# Nanobody swaps against an HMA domain-containing protein

The target is an HMA domain-containing protein from Nitrospinota bacterium.

Target sequence: MAQTTIHIDGMTCGHCANWVSEALKKLDGVTSVSVSVGEKNALVEHDEEKVTEEMMVSAVEQAGYSVKSFE

Starting nanobody, numbered sequentially along the chain: QVQLQESGGGVVGPGGSLRLACAFSGRGVRIVFMAWFRQTPGEERDFVAAILWRLGFTSYGDFVEGRFTITRDNAKNTVNLQMNFLKPEDTADYYCAAHVRDDAGEWYYYWGQGTQVTVSS

In silico complex, binder last:
């Protein structure tokens, strides 16, 4: 299990955080997601073998937001 | 030029139903989400409902209590709000809002002019 921090641009409200969380949770192998509008990030716990950074970028972008970087 | 046009407001008795529609038009932008807010005179706007455009995820204000349903028609760039079991306290101006992103990656927020909903005995 790995923990990844994703820095996200475009989240302007609490609804945005919930939707990013829902999009990331749909990925097979994600076990938890915590999204902060104030910090502009998402903390994702996931199976490193099942969930790649590319998959997480795609999920965030499909929700309509931008991935700026990973920690 | 981005424009939002609300329609469907009117007068209805308690327990009645109304369906609001909001049409989005504009070039060079894509919708991220659309939403409905409401406002009574002298008060701040209250969140009613929102829908994430691509994925269809929804969110509702607590006062909705399952009575309203937001839907979208991606092909027509239209969002609808089905309002059932209307109460006098639902009387307000209802505003459509859109959060969009342009081709350069810049984010914008637009408001419609509003449509009045009146629930009277």
């Amino acid at each position: 299990m790995a923990q990844t921090t994703i820095h996200i641009d475009g989240m302007t409200c609490g609804h945005c955080a919930n939707w990013v969380s829902e999009a990331l949770k749909k990925l097979d192998g994600v076990t938890s997601v915590s999204v902060s509008v104030g910090e502009k990030n998402a903390l994702v716990e996931h199976d490193e073998e099942k969930v790649t950074e590319e998959m997480m970028v795609s999920a965030v972008e499909q929700a309509g937001y931008s991935v700026k970087s990973f920690e | 030029q981005v424009q939002l046009q609300e329609s469907g407001g009117g007068v209805v008795g308690p327990g009645g139903s109304l369906r609001l529609a909001c049409a989005f038009s504009g070039r060079g932008v894509r919708i991220v989400f659309m939403a409905w807010f409401r406002q009574t005179p002298g008060e701040e706007r209250d969140f009613v409902a929102a829908i994430l455009w691509r994925l269809g995820f929804t969110s509702y204000g607590d006062f909705v209590e399952g009575r309203f349903t937001i839907t979208r028609d991606n092909a027509k760039n239209t969002v609808n709000l089905q309002m059932n079991f209307l109460k006098p306290e639902d009387t307000a101006d209802y505003y459509c809002a859109a959060h969009v992103r342009d081709d350069a990656g810049e984010w914008y927020y637009y408001w419609g002019q509003g449509t009045q909903v009146t629930v009277s005995s």

All structures and outcomes here are computed, with each effect coming from a comparison of predicted interfaces rather than from a measurement.

## R101E

What happens when binder R101, in CDR3, becomes a negatively charged glutamate?

Result: Predicted affinity is about the same. R101 hydrogen-bonds to target S66, whereas E101 finds no lasting partner. Binder R30 meanwhile gains packing and a backbone hydrogen bond at target G64, which may offset the loss. The starting design stays the best so far.

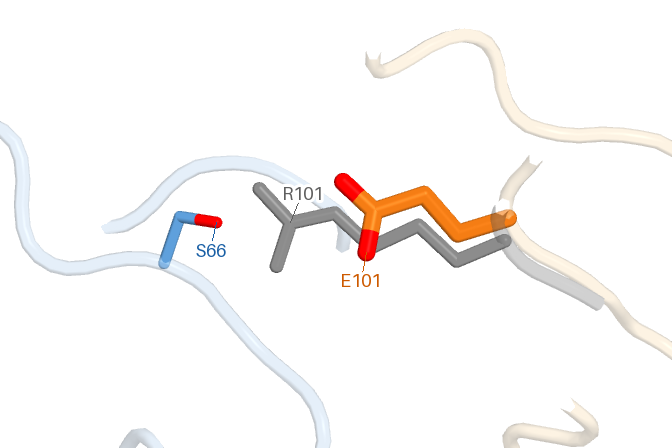
R101E beside target S66, with the old side chain gray, the new one orange and target residues blue. Here and below, any dashes link polar atoms that lie close in one sampled model; the discussion ignores those that don't recur across predictions.

## R30Y

How does tyrosine fare in place of binder R30, in CDR1?

Result: Predicted affinity hardly moves. R30 only grazes target G64, and Y30 makes no consistent contact, so there seems to be little to lose here. R30 stays.

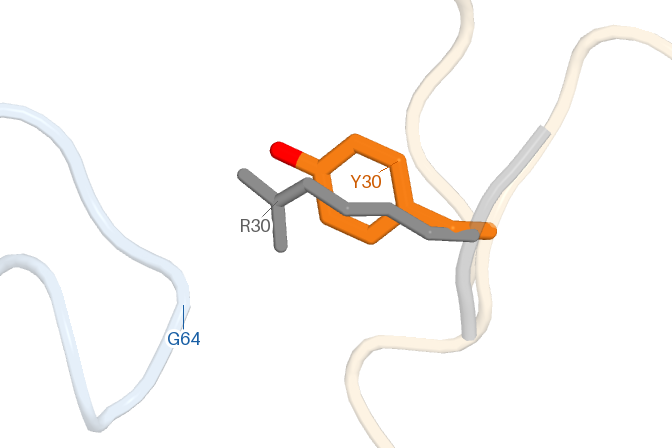
R30Y with target G64.

## T58M

What does a longer, nonpolar methionine do at binder T58, in CDR2?

Result: The variant is predicted to bind about as well. Both side chains merely brush target W19, so the extra length adds no real packing. The swap is dropped.

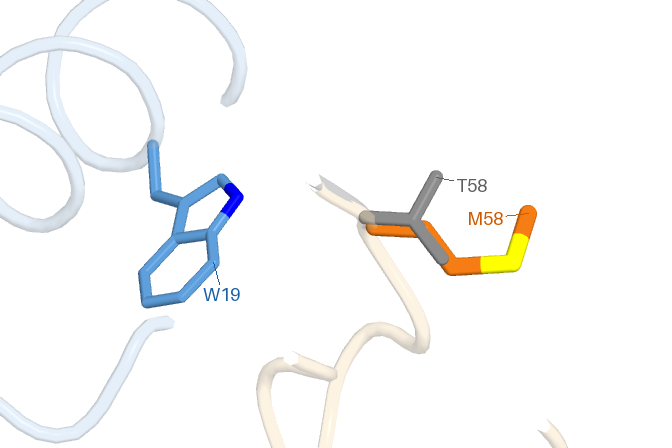
T58M with target W19.

## V32W

What follows when binder V32, in CDR1, grows into tryptophan?

Result: Predicted affinity decreases. V32 rests against the target loop residues G64 and Y65, but with W32 the model cannot place the binder reliably. The large ring system probably does not fit so close to the loop. V32 stays.

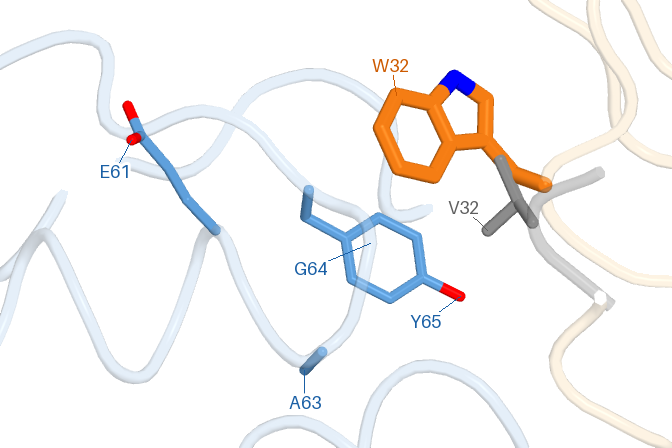
V32W with target E61, A63, G64 and Y65.

## L55D

How does aspartate compare with binder L55, in CDR2?

Result: The variant is predicted to bind worse. L55 lies against target Q62 and A63 at the end of a helix, while the D55 variant has no dependable docked position. A charge is likely costly where leucine offers nonpolar packing. L55 stays.

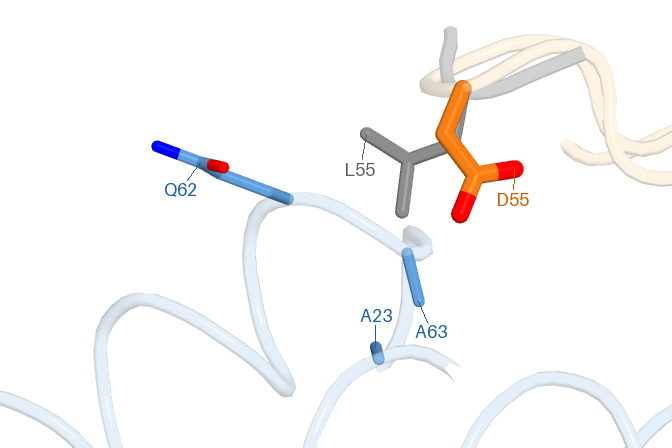
L55D, laid onto the earlier design's pose, with target A23, Q62 and A63.

## S59Q

What is the effect of lengthening binder S59, in CDR2, to glutamine?

Result: Predicted affinity is higher. S59 packs against and hydrogen-bonds to target H15 alone. Q59 hydrogen-bonds to the side chain and backbone of H15 and to N18, and it packs against both residues and W19. Its longer reach and its amide, both donor and acceptor, appear to suit this polar stretch of helix. Binder W107 also gains a hydrogen bond to the backbone of target G64. S59Q is carried forward.

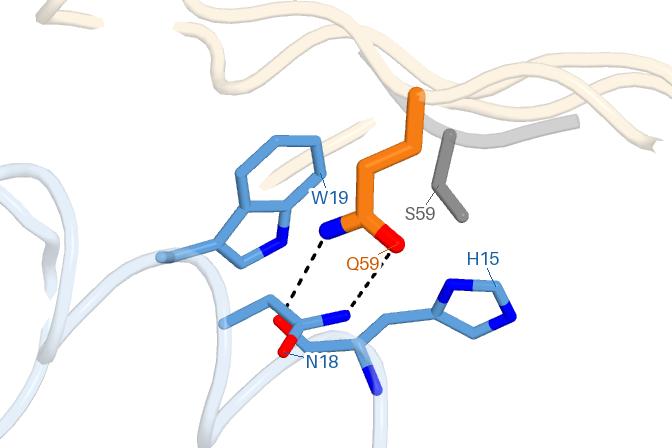
S59Q with target H15, N18 and W19.

## H99Y

With Q59 in place, what happens when binder H99, in CDR3, becomes tyrosine?

Result: Predicted affinity increases. In the best design so far, H99 only skims target G10, T12, C16 and Y65. Y99 packs against T12 and hydrogen-bonds to the backbone of G10, and binder Y109 gains a hydrogen bond to T12. The longer ring and its hydroxyl seem to close a gap to this target loop. That apparently outweighs the loss of binder F33's packing on target C13 and of the bond from binder W107 to target G64. H99Y is carried forward alongside S59Q.

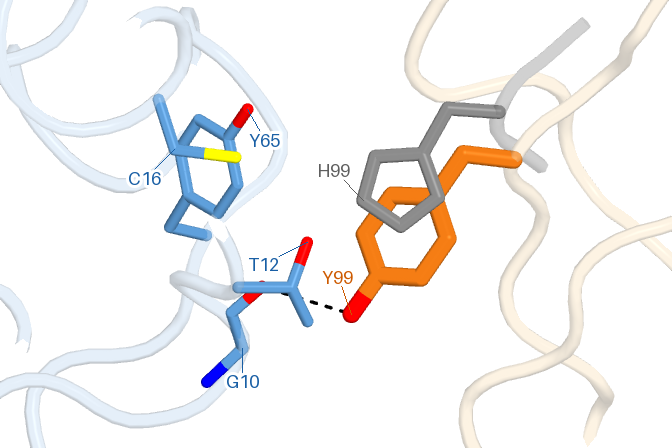
H99Y with target G10, T12, C16 and Y65.

## V32I

How does isoleucine, one carbon larger, fare at binder V32?

Result: Predicted affinity is essentially unchanged. I32 covers target G64 and Y65 just as valine does, and binder Q59 picks up packing on target N18. The site seems to accept a small increase in size, though not the bulk of tryptophan. V32 stays.

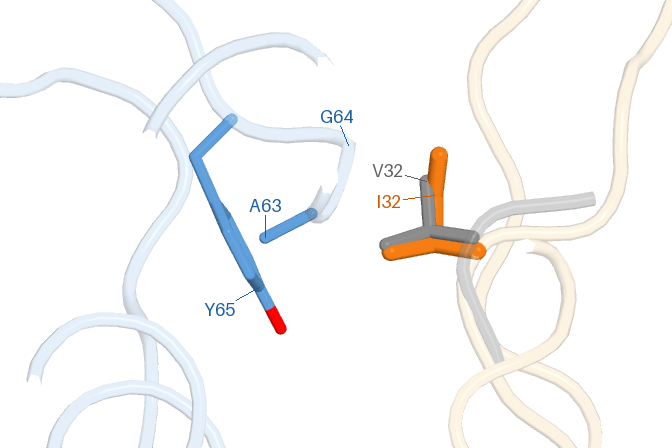
V32I with target A63, G64 and Y65.

## R54I

What happens when binder R54, in CDR2, trades its charge for a branched isoleucine?

Result: The variant is predicted to bind much as before. R54 leans on target Q62, which the shorter I54 scarcely reaches. Neither that contact nor the charge appears to count for much. The swap is dropped.

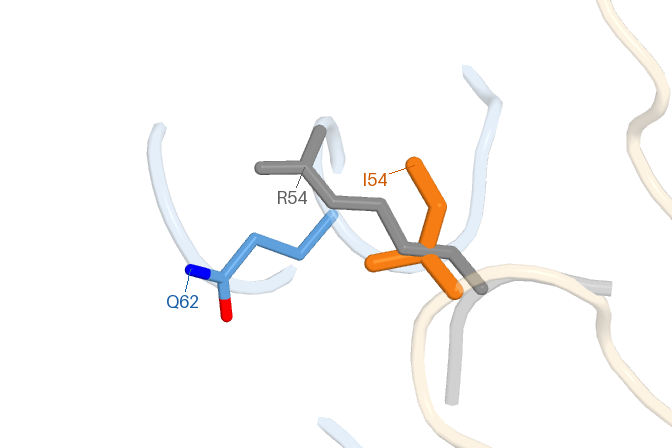
R54I with target Q62.

## F57W

What does enlarging binder F57, in CDR2, to tryptophan do?

Result: Predicted affinity is much higher. Both rings lie against W19, E22, A23 and K26 on one face of a target helix, so the list of partners does not explain the gain. Plausibly, the broader indole covers the same surface more fully, including the nonpolar stems of E22 and K26. F57W joins S59Q and H99Y in the best design so far.

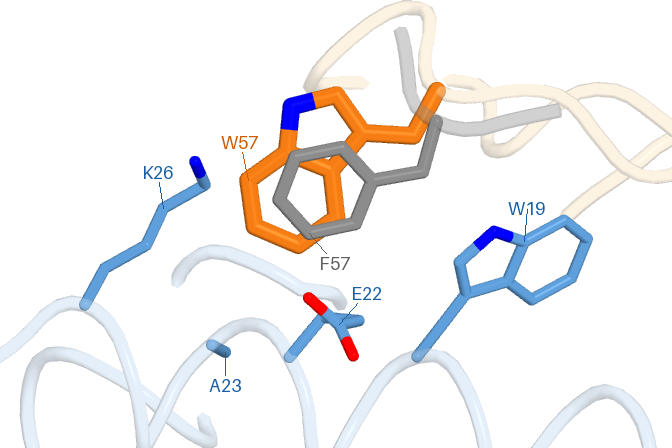
F57W with target W19, E22, A23 and K26.

## W107Y

How does tyrosine compare with binder W107, in CDR3?

Result: Predicted affinity is lower. W107 hydrogen-bonds to target D9 and packs against D9, G10 and Y65. Y107 keeps the packing on D9 and G10 and bonds to the backbone of G64, but it gives up Y65 and the D9 hydrogen bond. The new bond seems a poor exchange for the indole's breadth and its NH donor. W107 stays.

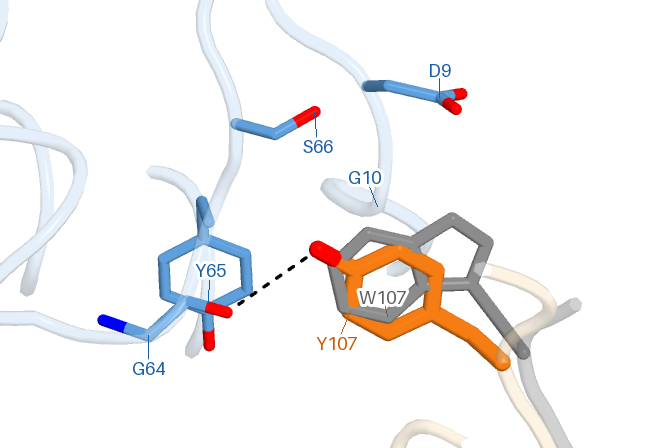
W107Y with target D9, G10, G64, Y65 and S66.

## W107N

What about a small, polar asparagine at binder W107?

Result: Predicted affinity decreases sharply. Of tryptophan's contacts, N107 keeps only the packing on target G10. Binder Y99 also loses its packing on G10, and binder Y109 its hydrogen bond to target T12. Together with the tyrosine variant, this suggests that a large ring both covers the target and steadies the neighbouring CDR3 residues. The swap is dropped.

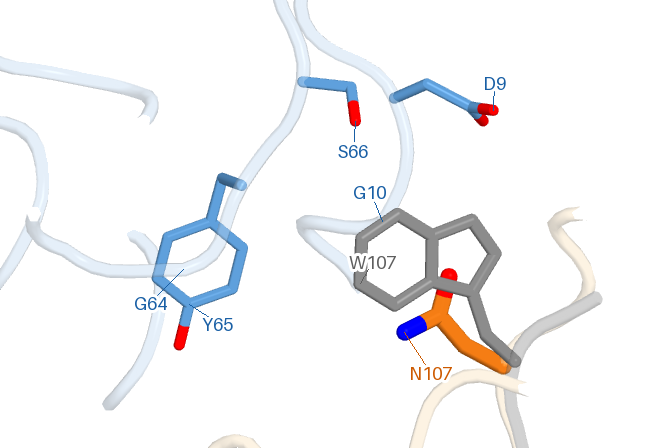
W107N with target D9, G10, G64, Y65 and S66.

## L55Q

How does a polar but uncharged glutamine fare at binder L55?

Result: The variant is predicted to bind far worse. Q55 gains a hydrogen bond to the backbone of target Q62 but loses leucine's packing on Q62 and A63. Since aspartate also lowers predicted affinity, the position seems to need a nonpolar side chain, and avoiding charge is not enough. L55 stays.

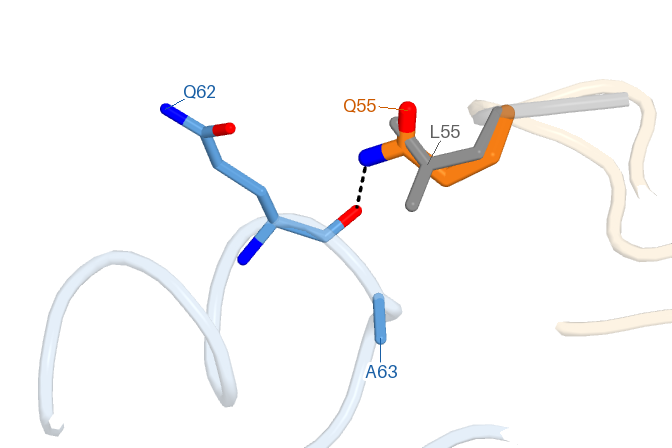
L55Q with target Q62 and A63.

## L55D with Q59, Y99 and W57

What does aspartate at binder L55 do in the best design so far?

Result: Predicted affinity is far lower. Once again, a design with leucine packed against target Q62 and A63 gives way to one that the model cannot dock with confidence. The gains at other positions do not compensate, and L55 stays.

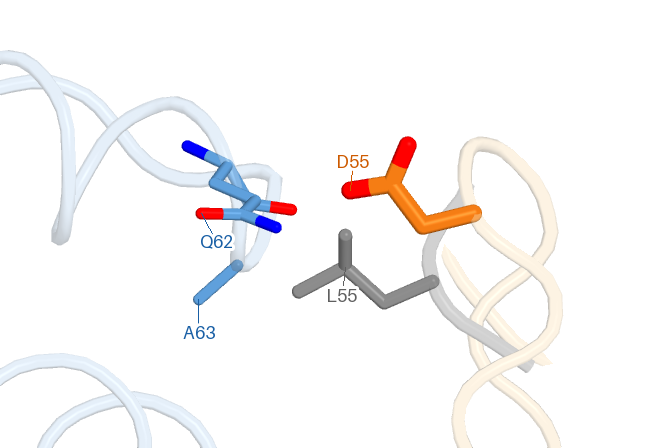
L55D with target Q62 and A63.

## I51L

What happens when binder I51, in CDR2, becomes its isomer leucine?

Result: Predicted affinity holds roughly level. Either residue makes only glancing contact with target W19, so moving the branch point probably changes little at the interface. I51 stays.

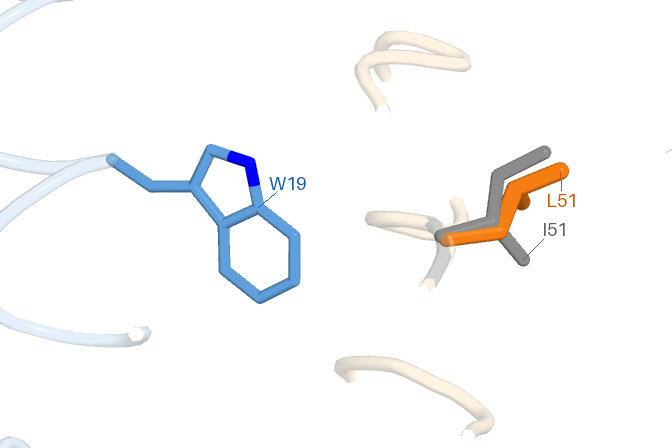
I51L with target W19.

## Y109D

What is the effect of aspartate in place of binder Y109, in CDR3?

Result: Predicted affinity decreases steeply. Y109 hydrogen-bonds to target T12, while D109 holds no stable contact, and binder Y99 loses its packing on target G10. Binder R101 regains its bond to target S66, evidently without making up the difference. Aspartate may be too short to reach T12, and losing the ring may unsettle CDR3. Y109 stays.

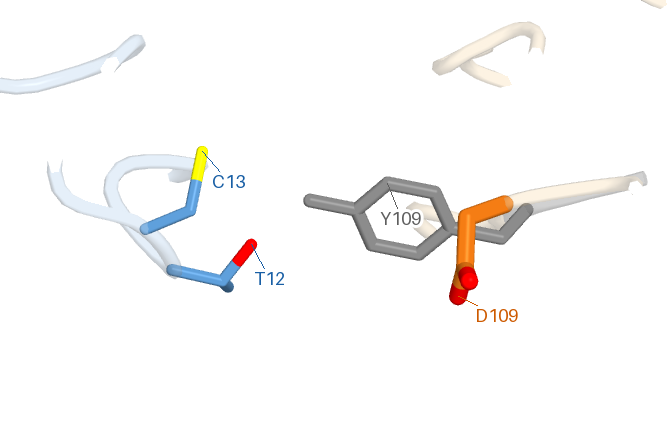
Y109D with target T12 and C13.

## The best design overall

The best design carries S59Q, H99Y and F57W. It is predicted to bind far better than the starting nanobody, and its interface is modelled with confidence.

Final sequence: QVQLQESGGGVVGPGGSLRLACAFSGRGVRIVFMAWFRQTPGEERDFVAAILWRLGWTQYGDFVEGRFTITRDNAKNTVNLQMNFLKPEDTADYYCAAYVRDDAGEWYYYWGQGTQVTVSS

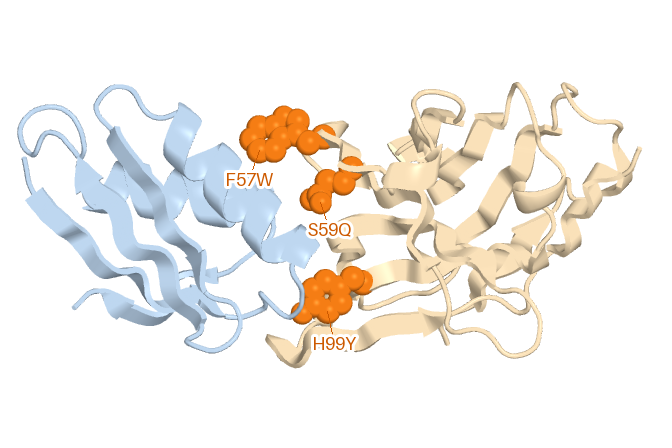
The whole final complex, with the target pale blue, the binder pale orange and the side chains that differ from the start as orange spheres.

## What this target wants

Along the target helix from H15 to K26, the predictions favor broad packing with well-placed polar groups. Tryptophan at binder position 57 covers W19, E22, A23 and K26, and glutamine at 59 hydrogen-bonds to H15 and N18. Binder F33, F47, A50 and L52 also pack on this helix, though no variant tests them.

Across target Q62 to Y65, the predictions favor moderately sized nonpolar side chains: leucine at binder position 55, and valine or isoleucine at 32. Around target D9, G10 and T12, they favor aromatics that can also hydrogen-bond, namely binder Y99, W107 and Y109.

Binder positions 30, 51, 54, 58 and 101 each tolerate the one swap tried, although the final model has R30 bonded to the backbone of target G64 and R101 in a salt bridge with target D9. For higher predicted affinity, avoid great bulk at binder position 32, polar or charged residues at 55, smaller side chains at 107 and aspartate at 109.